# Designing a minibinder against a DUF3263 protein

The target is a DUF3263 domain-containing protein from Ilumatobacteraceae. Its binding site is mostly helical, with a tryptophan patch beside an arginine-rich helix that also offers some nonpolar side chains.

Target sequence: MLSERHAAMLDFERSWWSNEEPRDQVVRARFQCSPENYQAELAAVLDDPAAMEHDPLVVRRLKRLRLRARQARIDGNVSAGSGEGVQA

Starting binder, 89 residues: NSFSEKVKEIISRLKDADAEEVKKAMKEAKSVLKELDIEIAFKYSDLVVEFFANLIELKEEDNEENKDEVKEAIKEIEELLLHIVKKSQ

Here is the predicted structure of the unmutated complex.
């Protein structure tokens, strides 16, 4: 079962761009952790089956972003730009 | 307004577009945003790329199982682009 904190992280990932504040500032204030620790925790949340039950669309999008970033490092090029932007 | 109309026209082509046509639509969308407001276009550039890349990959999979995902990915792109247009005004 997905914790209240982890559900809030997925809800944040769904719509964070709609806020005026920078992403990292919101992460520090709302989740009370460093952006680095947040990303590590988010990575674990994405692999939790309960995350797919909560928000399959955001989970699938973030998993695709992670896969693109990994593939870009393996290929050694700036392929498709999928890994160039936001690290989720 | 005319930027909202340009965005909606781009969105209208995504349902039936193949992956290459989606890539083209992404470039058109980025161009529309730069014409609207270059600073806002830079602010949102990576997110636009991320959302379009998601749809491109779904189109490359080309299967009936992801039909609902394609529909929702298109909706997410629409919401993002219209939000950006609204923000600039």
């Amino acid at each position: 079962m997905l914790s209240e904190r982890h559900a809030a992280m997925l809800d944040f990932e769904r719509s964070w761009w709609s806020n005026e504040e920078p992403r990292d500032q919101v992460v520090r204030a709302r989740f009370q952790c460093s952006p680095e620790n947040y990303q590590a925790e988010l990575a674990a949340v994405l692999d939790d089956p309960a995350a797919m039950e909560h928000d399959p669309l955001v989970v699938r999008r973030l998993k695709r972003l992670r896969l693109r970033a990994r593939q870009a490092r393996i290929d050694g090029n700036v392929s498709a730009g999928s890994g160039e932007g936001v690290q989720a | 307004n005319s930027f909202s109309e340009k965005v909606k026209e781009i969105i209208s082509r995504l349902k039936d577009a193949d992956a290459e046509e989606v890539k083209k639509a992404m470039k058109e969308a980025k161009s529309v945003l730069k014409e609207l407001d270059i600073e806002i276009a830079f602010k949102y550039s990576d997110l636009v790329v991320e959302f379009f890349a998601n749809l491109i990959e779904l189109k490359e999979e080309d299967n009936e199982e992801n039909k609902d995902e394609v529909k929702e990915a298109i909706k997410e792109i629409e919401e993002l682009l219209l939000h950006i247009v609204k923000k600039s005004q």

The binder meets the site with helices 3 and 4. Its Leu47, Phe51, Leu80 and His83 gather around target Trp17, while several of its glutamates pair with target Arg60, Arg61, Arg64 and Arg68. All structures and outcomes here are computed predictions, and none has been tested experimentally. Each round makes replacements in the current lead, the best binder up to that point.

## Round 1: A53L+E76Q

A53L+E76Q presumably makes the binder superior to the starting design. Binder Ala53, in helix 3, only grazes target Arg68, whereas the longer leucine rests against it. In helix 4, Gln76 trades the glutamate's salt bridge with target Arg61 for a hydrogen bond to the Arg14 backbone, something an amide can donate and a carboxylate cannot. Binder His83 also gains a hydrogen bond to the target's Trp17 backbone. Either replacement could be responsible, and both are carried forward.

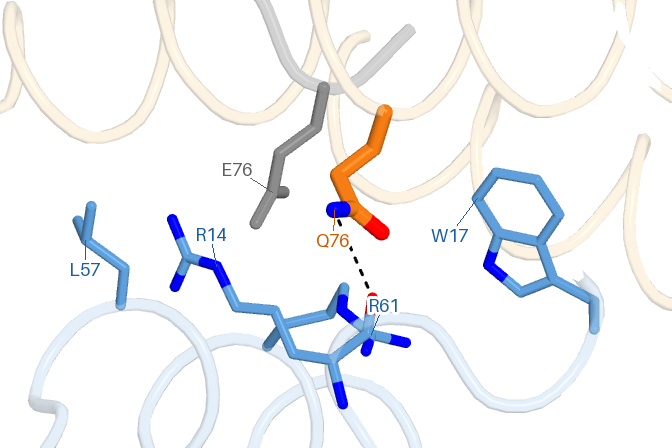
E76Q near target Arg14, Trp17, Leu57 and Arg61, with the old side chain in gray, the new one in orange and target residues in blue. These views use one predicted model apiece and draw its polar contacts as dashes; the text goes by what most predictions agree on, which may be fewer bonds.

## Round 2: E57K+E61V

The E57K+E61V variant, set against the current lead, is predicted to be a weaker binder. The original helix 3 glutamates form salt bridges with target Arg68 and Arg64, respectively. The variant has no reliable binding pose, but a lysine facing these arginines may well be repelled, and valine offers no compensating charge. The lead stands.

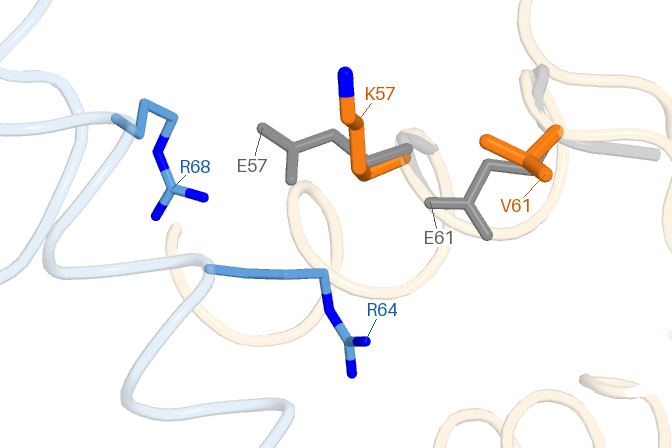
E57K+E61V beside target Arg64 and Arg68.

## Round 3: F51L+E57Y+L58A

Once F51L+E57Y+L58A is introduced, modelled binding weakens. Binder Leu51 keeps phenylalanine's partners, target Trp17 and Arg61. Tyr57 lies against target Arg64 and Arg68 but gives up the salt bridge, and Ala58 nearly loses leucine's contact with Arg64, which binder Glu61 now leans on. The new packing apparently fails to repay the lost charge and bulk, and the variant is dropped.

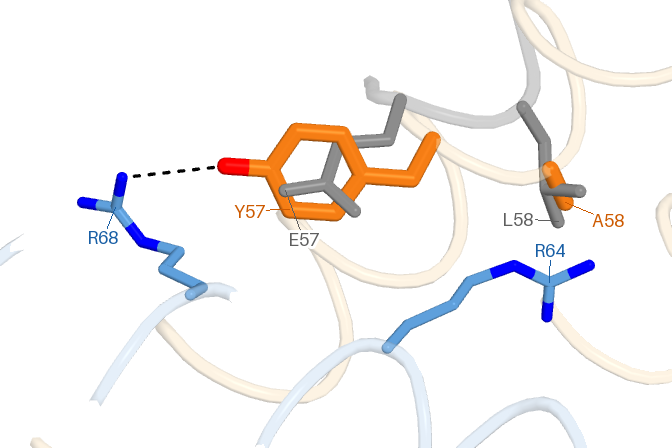
E57Y+L58A with target Arg64 and Arg68.

## Round 4: K27E+S31G

If the binder is given K27E+S31G, it will likely bind about as well as the current lead. Both positions lie in helix 2 and make no lasting target contact before or after. A salt bridge between binder Glu72 and target Arg14 disappears at little apparent cost. Neither replacement is kept.

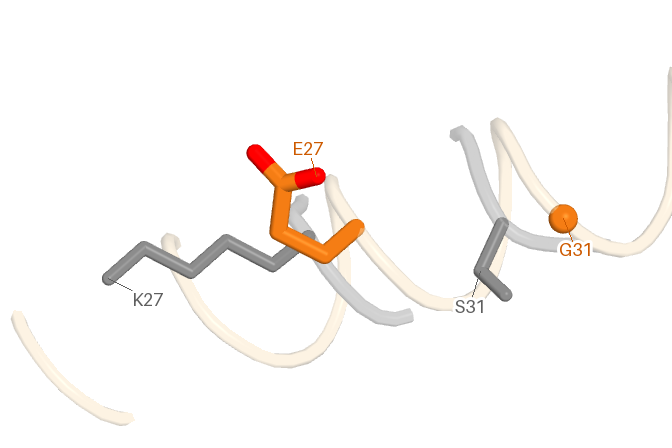
K27E+S31G, with no target residue near enough to draw.

## Round 5: L58H+Q76E

With L58H+Q76E engineered into the binder, the target is expected to find it a looser partner. Histidine puts a polar ring where binder Leu58 meets target Arg64, and the restored Glu76 cannot donate glutamine's hydrogen bond to the target's Arg14 backbone. Either could matter, but the variant's placement is too uncertain to tell. The lead is unchanged.

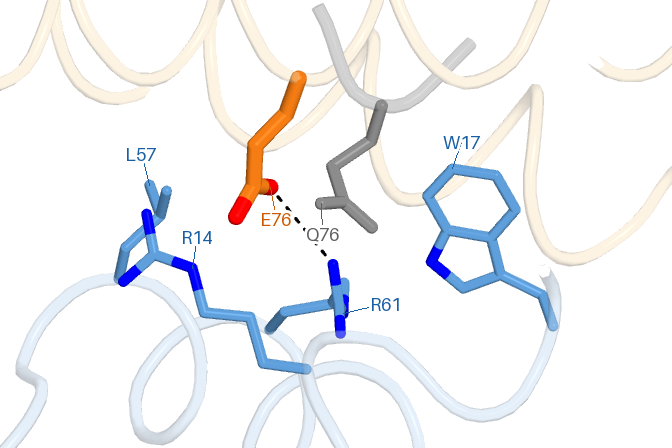
Q76E among target Arg14, Trp17, Leu57 and Arg61.

## Round 6: F51L+L58I+L80Y

Relative to the current lead, F51L+L58I+L80Y strongly disfavors complex formation in the model. Binder Phe51 and Leu80 both contact target Trp17, and Leu58 contacts target Arg64. No dependable pose emerges. Shrinking one neighbor of the tryptophan while enlarging another may spoil the fit, and β-branched isoleucine suits a helix less well than leucine. All three are discarded.

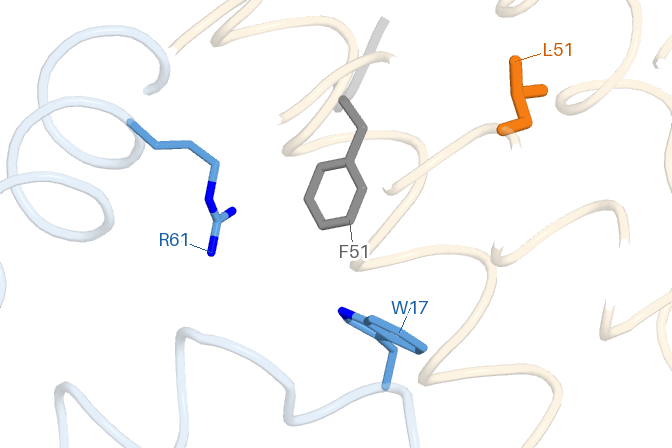
F51L near target Trp17 and Arg61, with the variant overlaid on the earlier pose.

## Round 7: F51E+E57P+E61A

F51E+E57P+E61A presumably leaves the binder on par with the current lead. Binder Glu51 swaps aromatic packing against target Trp17 and Arg61 for a salt bridge with Arg61. Pro57 and Ala61 abandon their predecessors' bridges to target Arg68 and Arg64. Binder Glu50 also loses its bridge to Arg61, and His83 its backbone hydrogen bond.

The contacts do not explain why so many losses cost so little. The tie does suggest that round 2 suffered from more than missing glutamates. The lead stays.

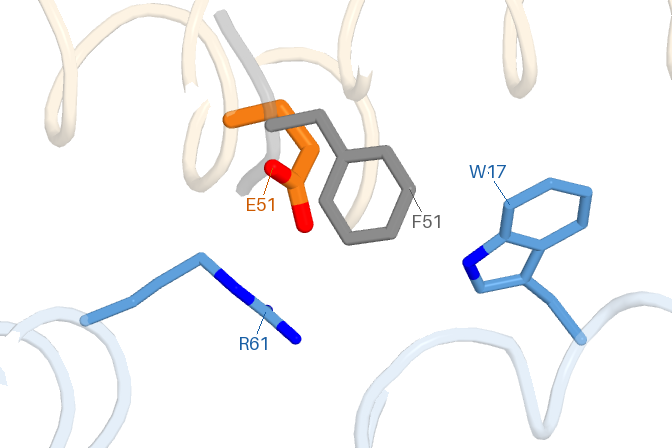
F51E beside target Trp17 and Arg61.

## Round 8: N54R+L80I

The N54R+L80I variant is computed to be a far weaker binder than the current lead. Binder Asn54 sits against target Arg61, so arginine here would bring bulk and positive charge into an already positive patch. Isoleucine also reshapes position 80, next to target Trp17. Without a trustworthy pose, charge repulsion remains an inference. The pair is set aside.

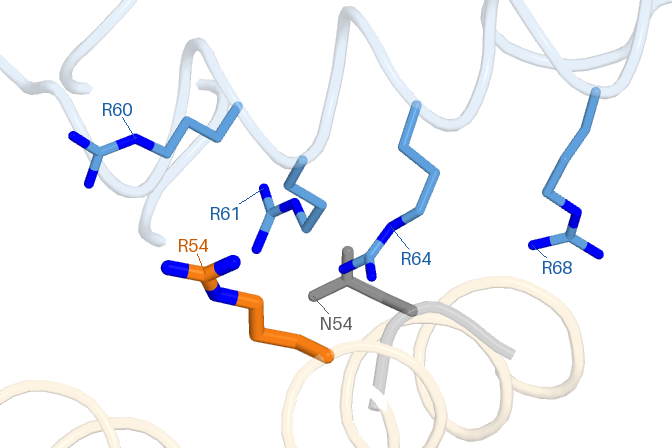
N54R facing target Arg60, Arg61, Arg64 and Arg68.

## Round 9: L47I+E69L

Once L47I+E69L is introduced, predicted binding becomes much tighter. Binder Glu69, in helix 4, touches target Leu57 and Arg60 and forms salt bridges with Arg60 and Arg64. Leucine gives up the bridges and nestles against target Pro56 and Leu57, a plausible match of nonpolar surfaces. Binder residue 47 moves from target Trp16 and Trp17 to Trp17 and Arg61.

The whole pose shifts. Binder Glu50 trades its salt bridge with target Arg61 for packing there, and gains both a bridge and a backbone hydrogen bond to Arg64. Binder Leu53 leaves target Arg68, and Asn54 leaves Arg61. The gain belongs to the pair together, and this variant becomes the current lead.

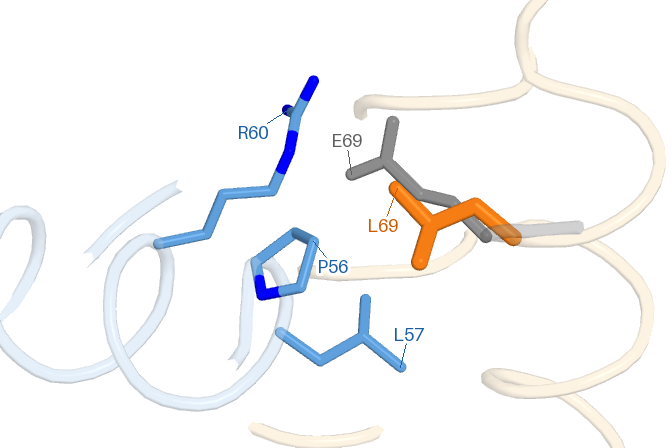
E69L by target Pro56, Leu57 and Arg60, with the old binder overlaid on the new pose.

## Round 10: I40V+Y44N+N66L

Given I40V+Y44N+N66L, the binder will likely bind far worse. Binder Ile40 has no steady contact with the target, while Tyr44 only brushes target Trp17 and the loop residue Asn66 brushes Arg60. The variant has no credible pose, which such light contacts do not explain. A disturbance of the binder's own fold is possible. The lead is retained.

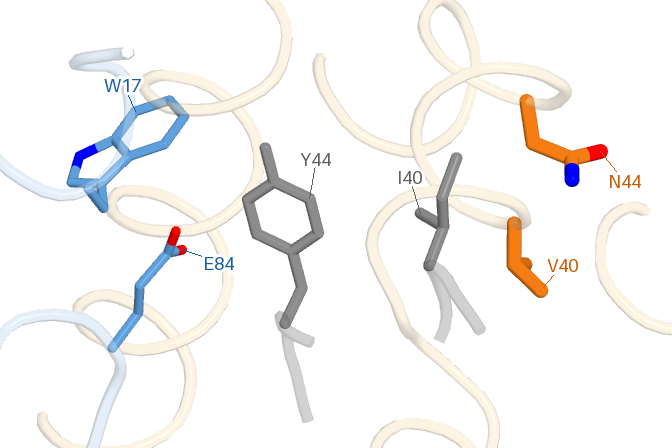
Y44N+I40V with target Trp17 and Glu84, the variant superposed on the earlier pose.

## Round 11: E50F+A73I+H83F

With E50F+A73I+H83F, the target is expected to find the binder a much looser partner. Binder Glu50 lies against target Arg61 and Leu65 and bridges Arg64 and Arg68, and phenylalanine cannot supply that charge. Isoleucine may crowd the spot where binder Ala73 meets target Leu57, while Phe83 removes polarity beside target Trp17. The model cannot place this variant with confidence, and it is dropped.

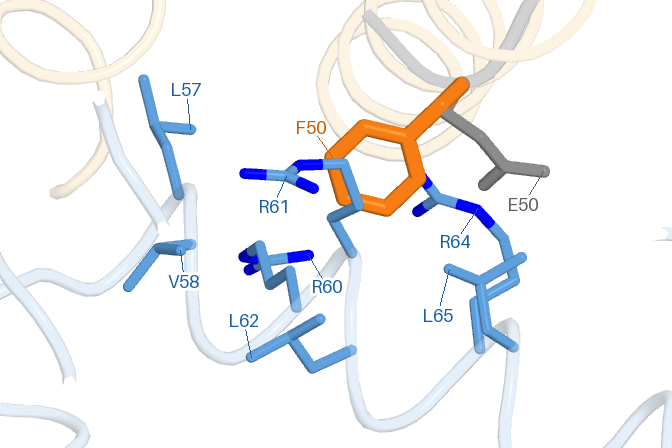
E50F among target residues including Arg61, Arg64 and Leu65, with the variant set on the earlier pose.

## Round 12: E50L+E57L+L69A

Relative to the current lead, E50L+E57L+L69A seems to strongly disfavor complex formation in the model. Binder Leu50 loses glutamate's network and only skims target Leu65. Leu57 in the binder exchanges bridges to target Arg60 and Arg64 for packing against Arg64 and Arg68, and Ala69 no longer reaches target Pro56 or Leu57.

The pose shifts, giving binder residues 53, 54 and 58 new packing but costing Asn54 its hydrogen bond to the target's Leu57 backbone. The new contacts appear a poor substitute for charge pairing and the nonpolar anchor. The lead holds.

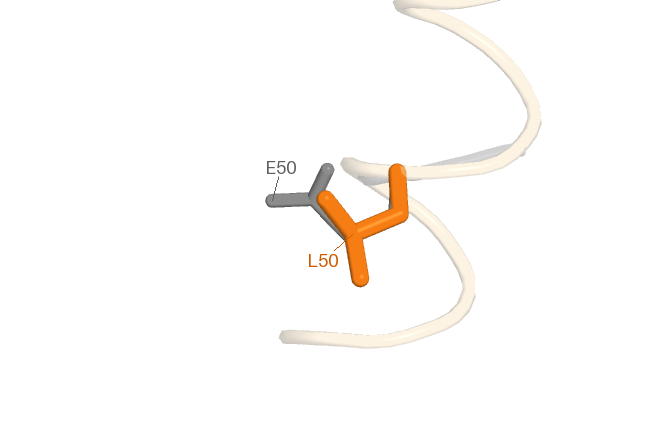
E50L, with the old binder overlaid on the new pose and no target residue close enough to draw.

## Round 13: E57P+E79Y

E57P+E79Y presumably makes the binder inferior to the current lead. Binder Tyr79 settles against target Trp17, which glutamate hardly reaches, but Pro57 forfeits the bridges to target Arg60 and Arg64 and may strain helix 3. The same proline appears in the tie of round 7, so its cost may depend on the pose or the accompanying replacements. Neither change is adopted.

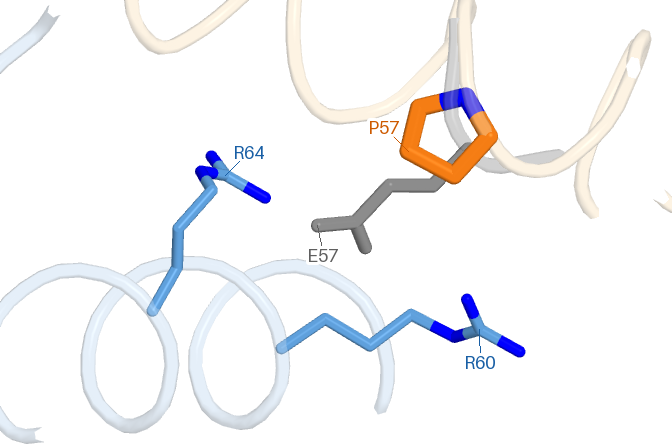
E57P next to target Arg60 and Arg64.

## Round 14: E5D+Y44L+I47L

The E5D+Y44L+I47L variant, set against the current lead, is predicted to be a stronger binder. Binder Leu44 makes nonpolar contact with target Trp16, where tyrosine only brushes Trp17. The restored Leu47 keeps isoleucine's contacts with target Trp17 and Arg61, so these do not require isoleucine. Position 5, in helix 1, stays off the interface, and binder Phe51 loses contact with Trp17.

The Trp16 contact is a plausible source of the gain, though it is not tested alone. All three replacements are carried forward.

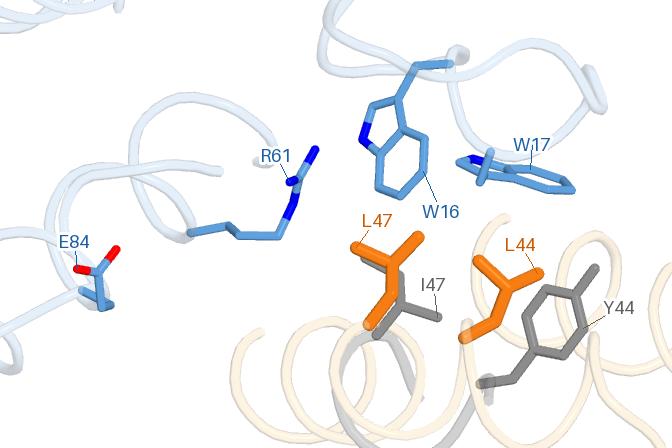
I47L+Y44L with target Trp16, Trp17, Arg61 and Glu84.

## Round 15: E61Q+L69F+H83Y

Once E61Q+L69F+H83Y is introduced, computed binding weakens. Binder Gln61 reduces a salt bridge with target Arg60 to a hydrogen bond. Phe69 keeps target Pro56 but loses Leu57, suggesting that a flat ring fits this patch less well than leucine. Tyr83 retains histidine's contacts with target Trp17 and Ser18. The lead is unchanged.

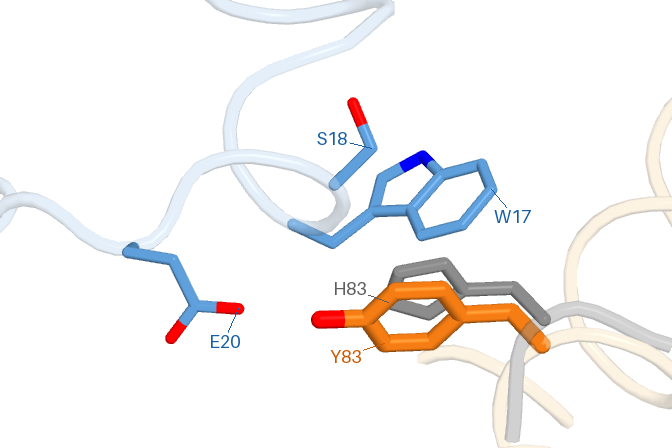
H83Y beside target Trp17, Ser18 and Glu20.

## Round 16: Q76F+L80I

If the binder is given Q76F+L80I, it will likely bind much as the current lead does. Binder Phe76 keeps glutamine's contact with target Leu57 and adds Arg14. Ile80 meets target Trp17 as leucine does, and binder Phe51 regains that tryptophan. The extra packing brings no clear benefit, so the lead stays. Since Ile80 is tolerated here, N54R becomes the likelier cause of the loss in round 8.

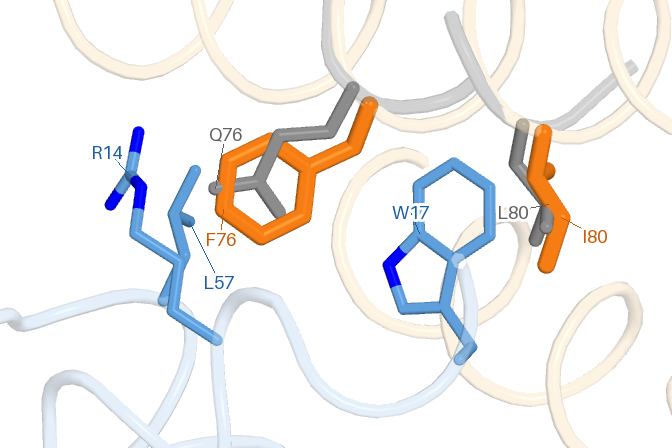
Q76F+L80I near target Arg14, Trp17 and Leu57.

## Round 17: E50L+E57S+L69A

With E50L+E57S+L69A built in, the target is expected to find the binder a far looser partner. The replacements remove binder acids that pair with target Arg60, Arg64 and Arg68, and shorten the side chain covering target Pro56 and Leu57. No reliable pose results. As in round 12, the combined losses probably matter, and neither leucine nor serine at binder position 57 rescues them. The variant is discarded.

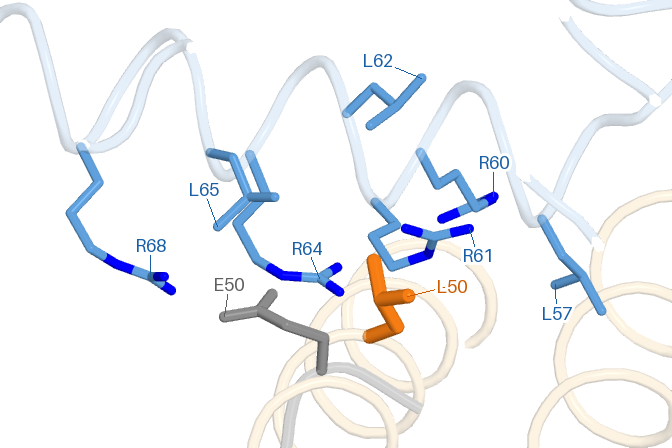
E50L amid target residues including Arg61, Arg64, Leu65 and Arg68, with the variant overlaid on the earlier pose.

## Round 18: L53Y+N54L

Relative to the current lead, L53Y+N54L is predicted to strongly disfavor complex formation. Binder Leu53 rests on target Arg64, and Asn54 hydrogen-bonds to both Arg64 and the target's Leu57 backbone. A leucine side chain can make neither bond, and tyrosine may crowd the arginine. The variant's pose is too uncertain to separate these effects, and the lead stands.

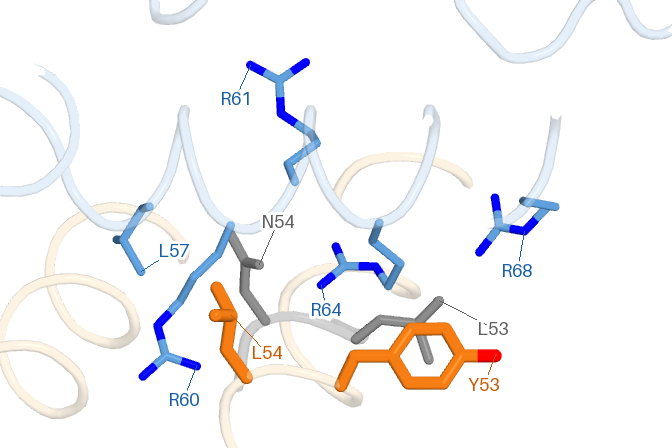
N54L+L53Y by target Leu57, Arg60, Arg61, Arg64 and Arg68, with the variant superposed on the earlier pose.

## Round 19: L44I+E50K+E61Q

L44I+E50K+E61Q presumably makes the binder far inferior to the current lead. Binder Lys50 preserves glutamate's packing and backbone hydrogen bond but loses the bridges to target Arg64 and Arg68, which suggests that charge matters here beyond shape. Ile44 loses target Trp16, Gln61 scarcely reaches target Arg60, and binder Leu47 slips off target Arg61. New contacts from binder Gln76 and Glu79 to target Arg14 apparently do not compensate. The variant is not kept.

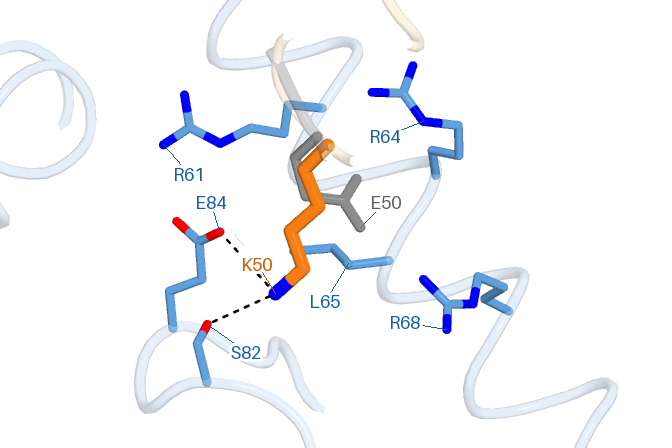
E50K with target residues including Arg61, Arg64, Leu65 and Arg68.

## The final design

The best design is the lead from round 14, which differs from the start by E5D+Y44L+A53L+E69L+E76Q. It is predicted to bind far better than the starting binder, with a confidently modelled interface.

Final sequence: NSFSDKVKEIISRLKDADAEEVKKAMKEAKSVLKELDIEIAFKLSDLVVEFFLNLIELKEEDNEENKDLVKEAIKQIEELLLHIVKKSQ

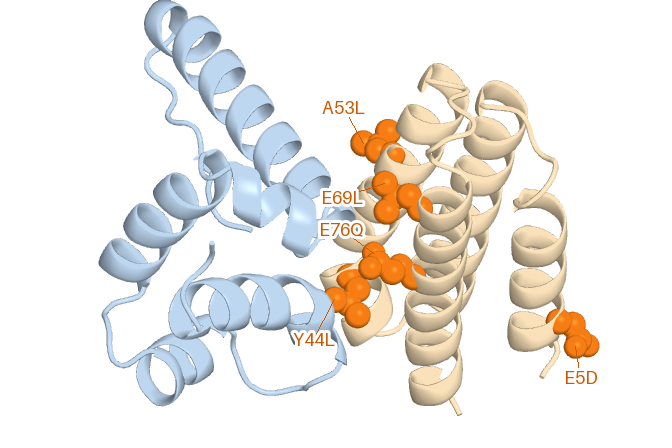
The final complex, with the target in pale blue, the binder in pale orange and side chains that differ from the start as orange spheres.

## What this target wants

The predictions favor nonpolar contacts on either side of a charged center. At the target's tryptophans, binder Leu44 covers Trp16, while Leu47, Leu80 and His83 surround Trp17, and Lys87 pairs with nearby Glu20. At target Pro56 and Leu57, the favored residue is binder Leu69, supported by Ala73 and Gln76. Phenylalanine at 76 with isoleucine at 80 is tolerated.

Along the target's arginine-rich helix, the predictions favor binder glutamates at 50, 57 and 61, facing Arg60, Arg64 and Arg68. Binder Asn54 supplies hydrogen bonds from a small polar side chain, and Phe51 and Leu53 lie against target Arg61 and Arg64.

The predictions argue against positive charge at binder positions 50, 54 or 57, against replacing Glu50 or Asn54 with nonpolar residues, and against alanine or phenylalanine at 69. Because every round combines replacements, these preferences are inferred from groups of changes.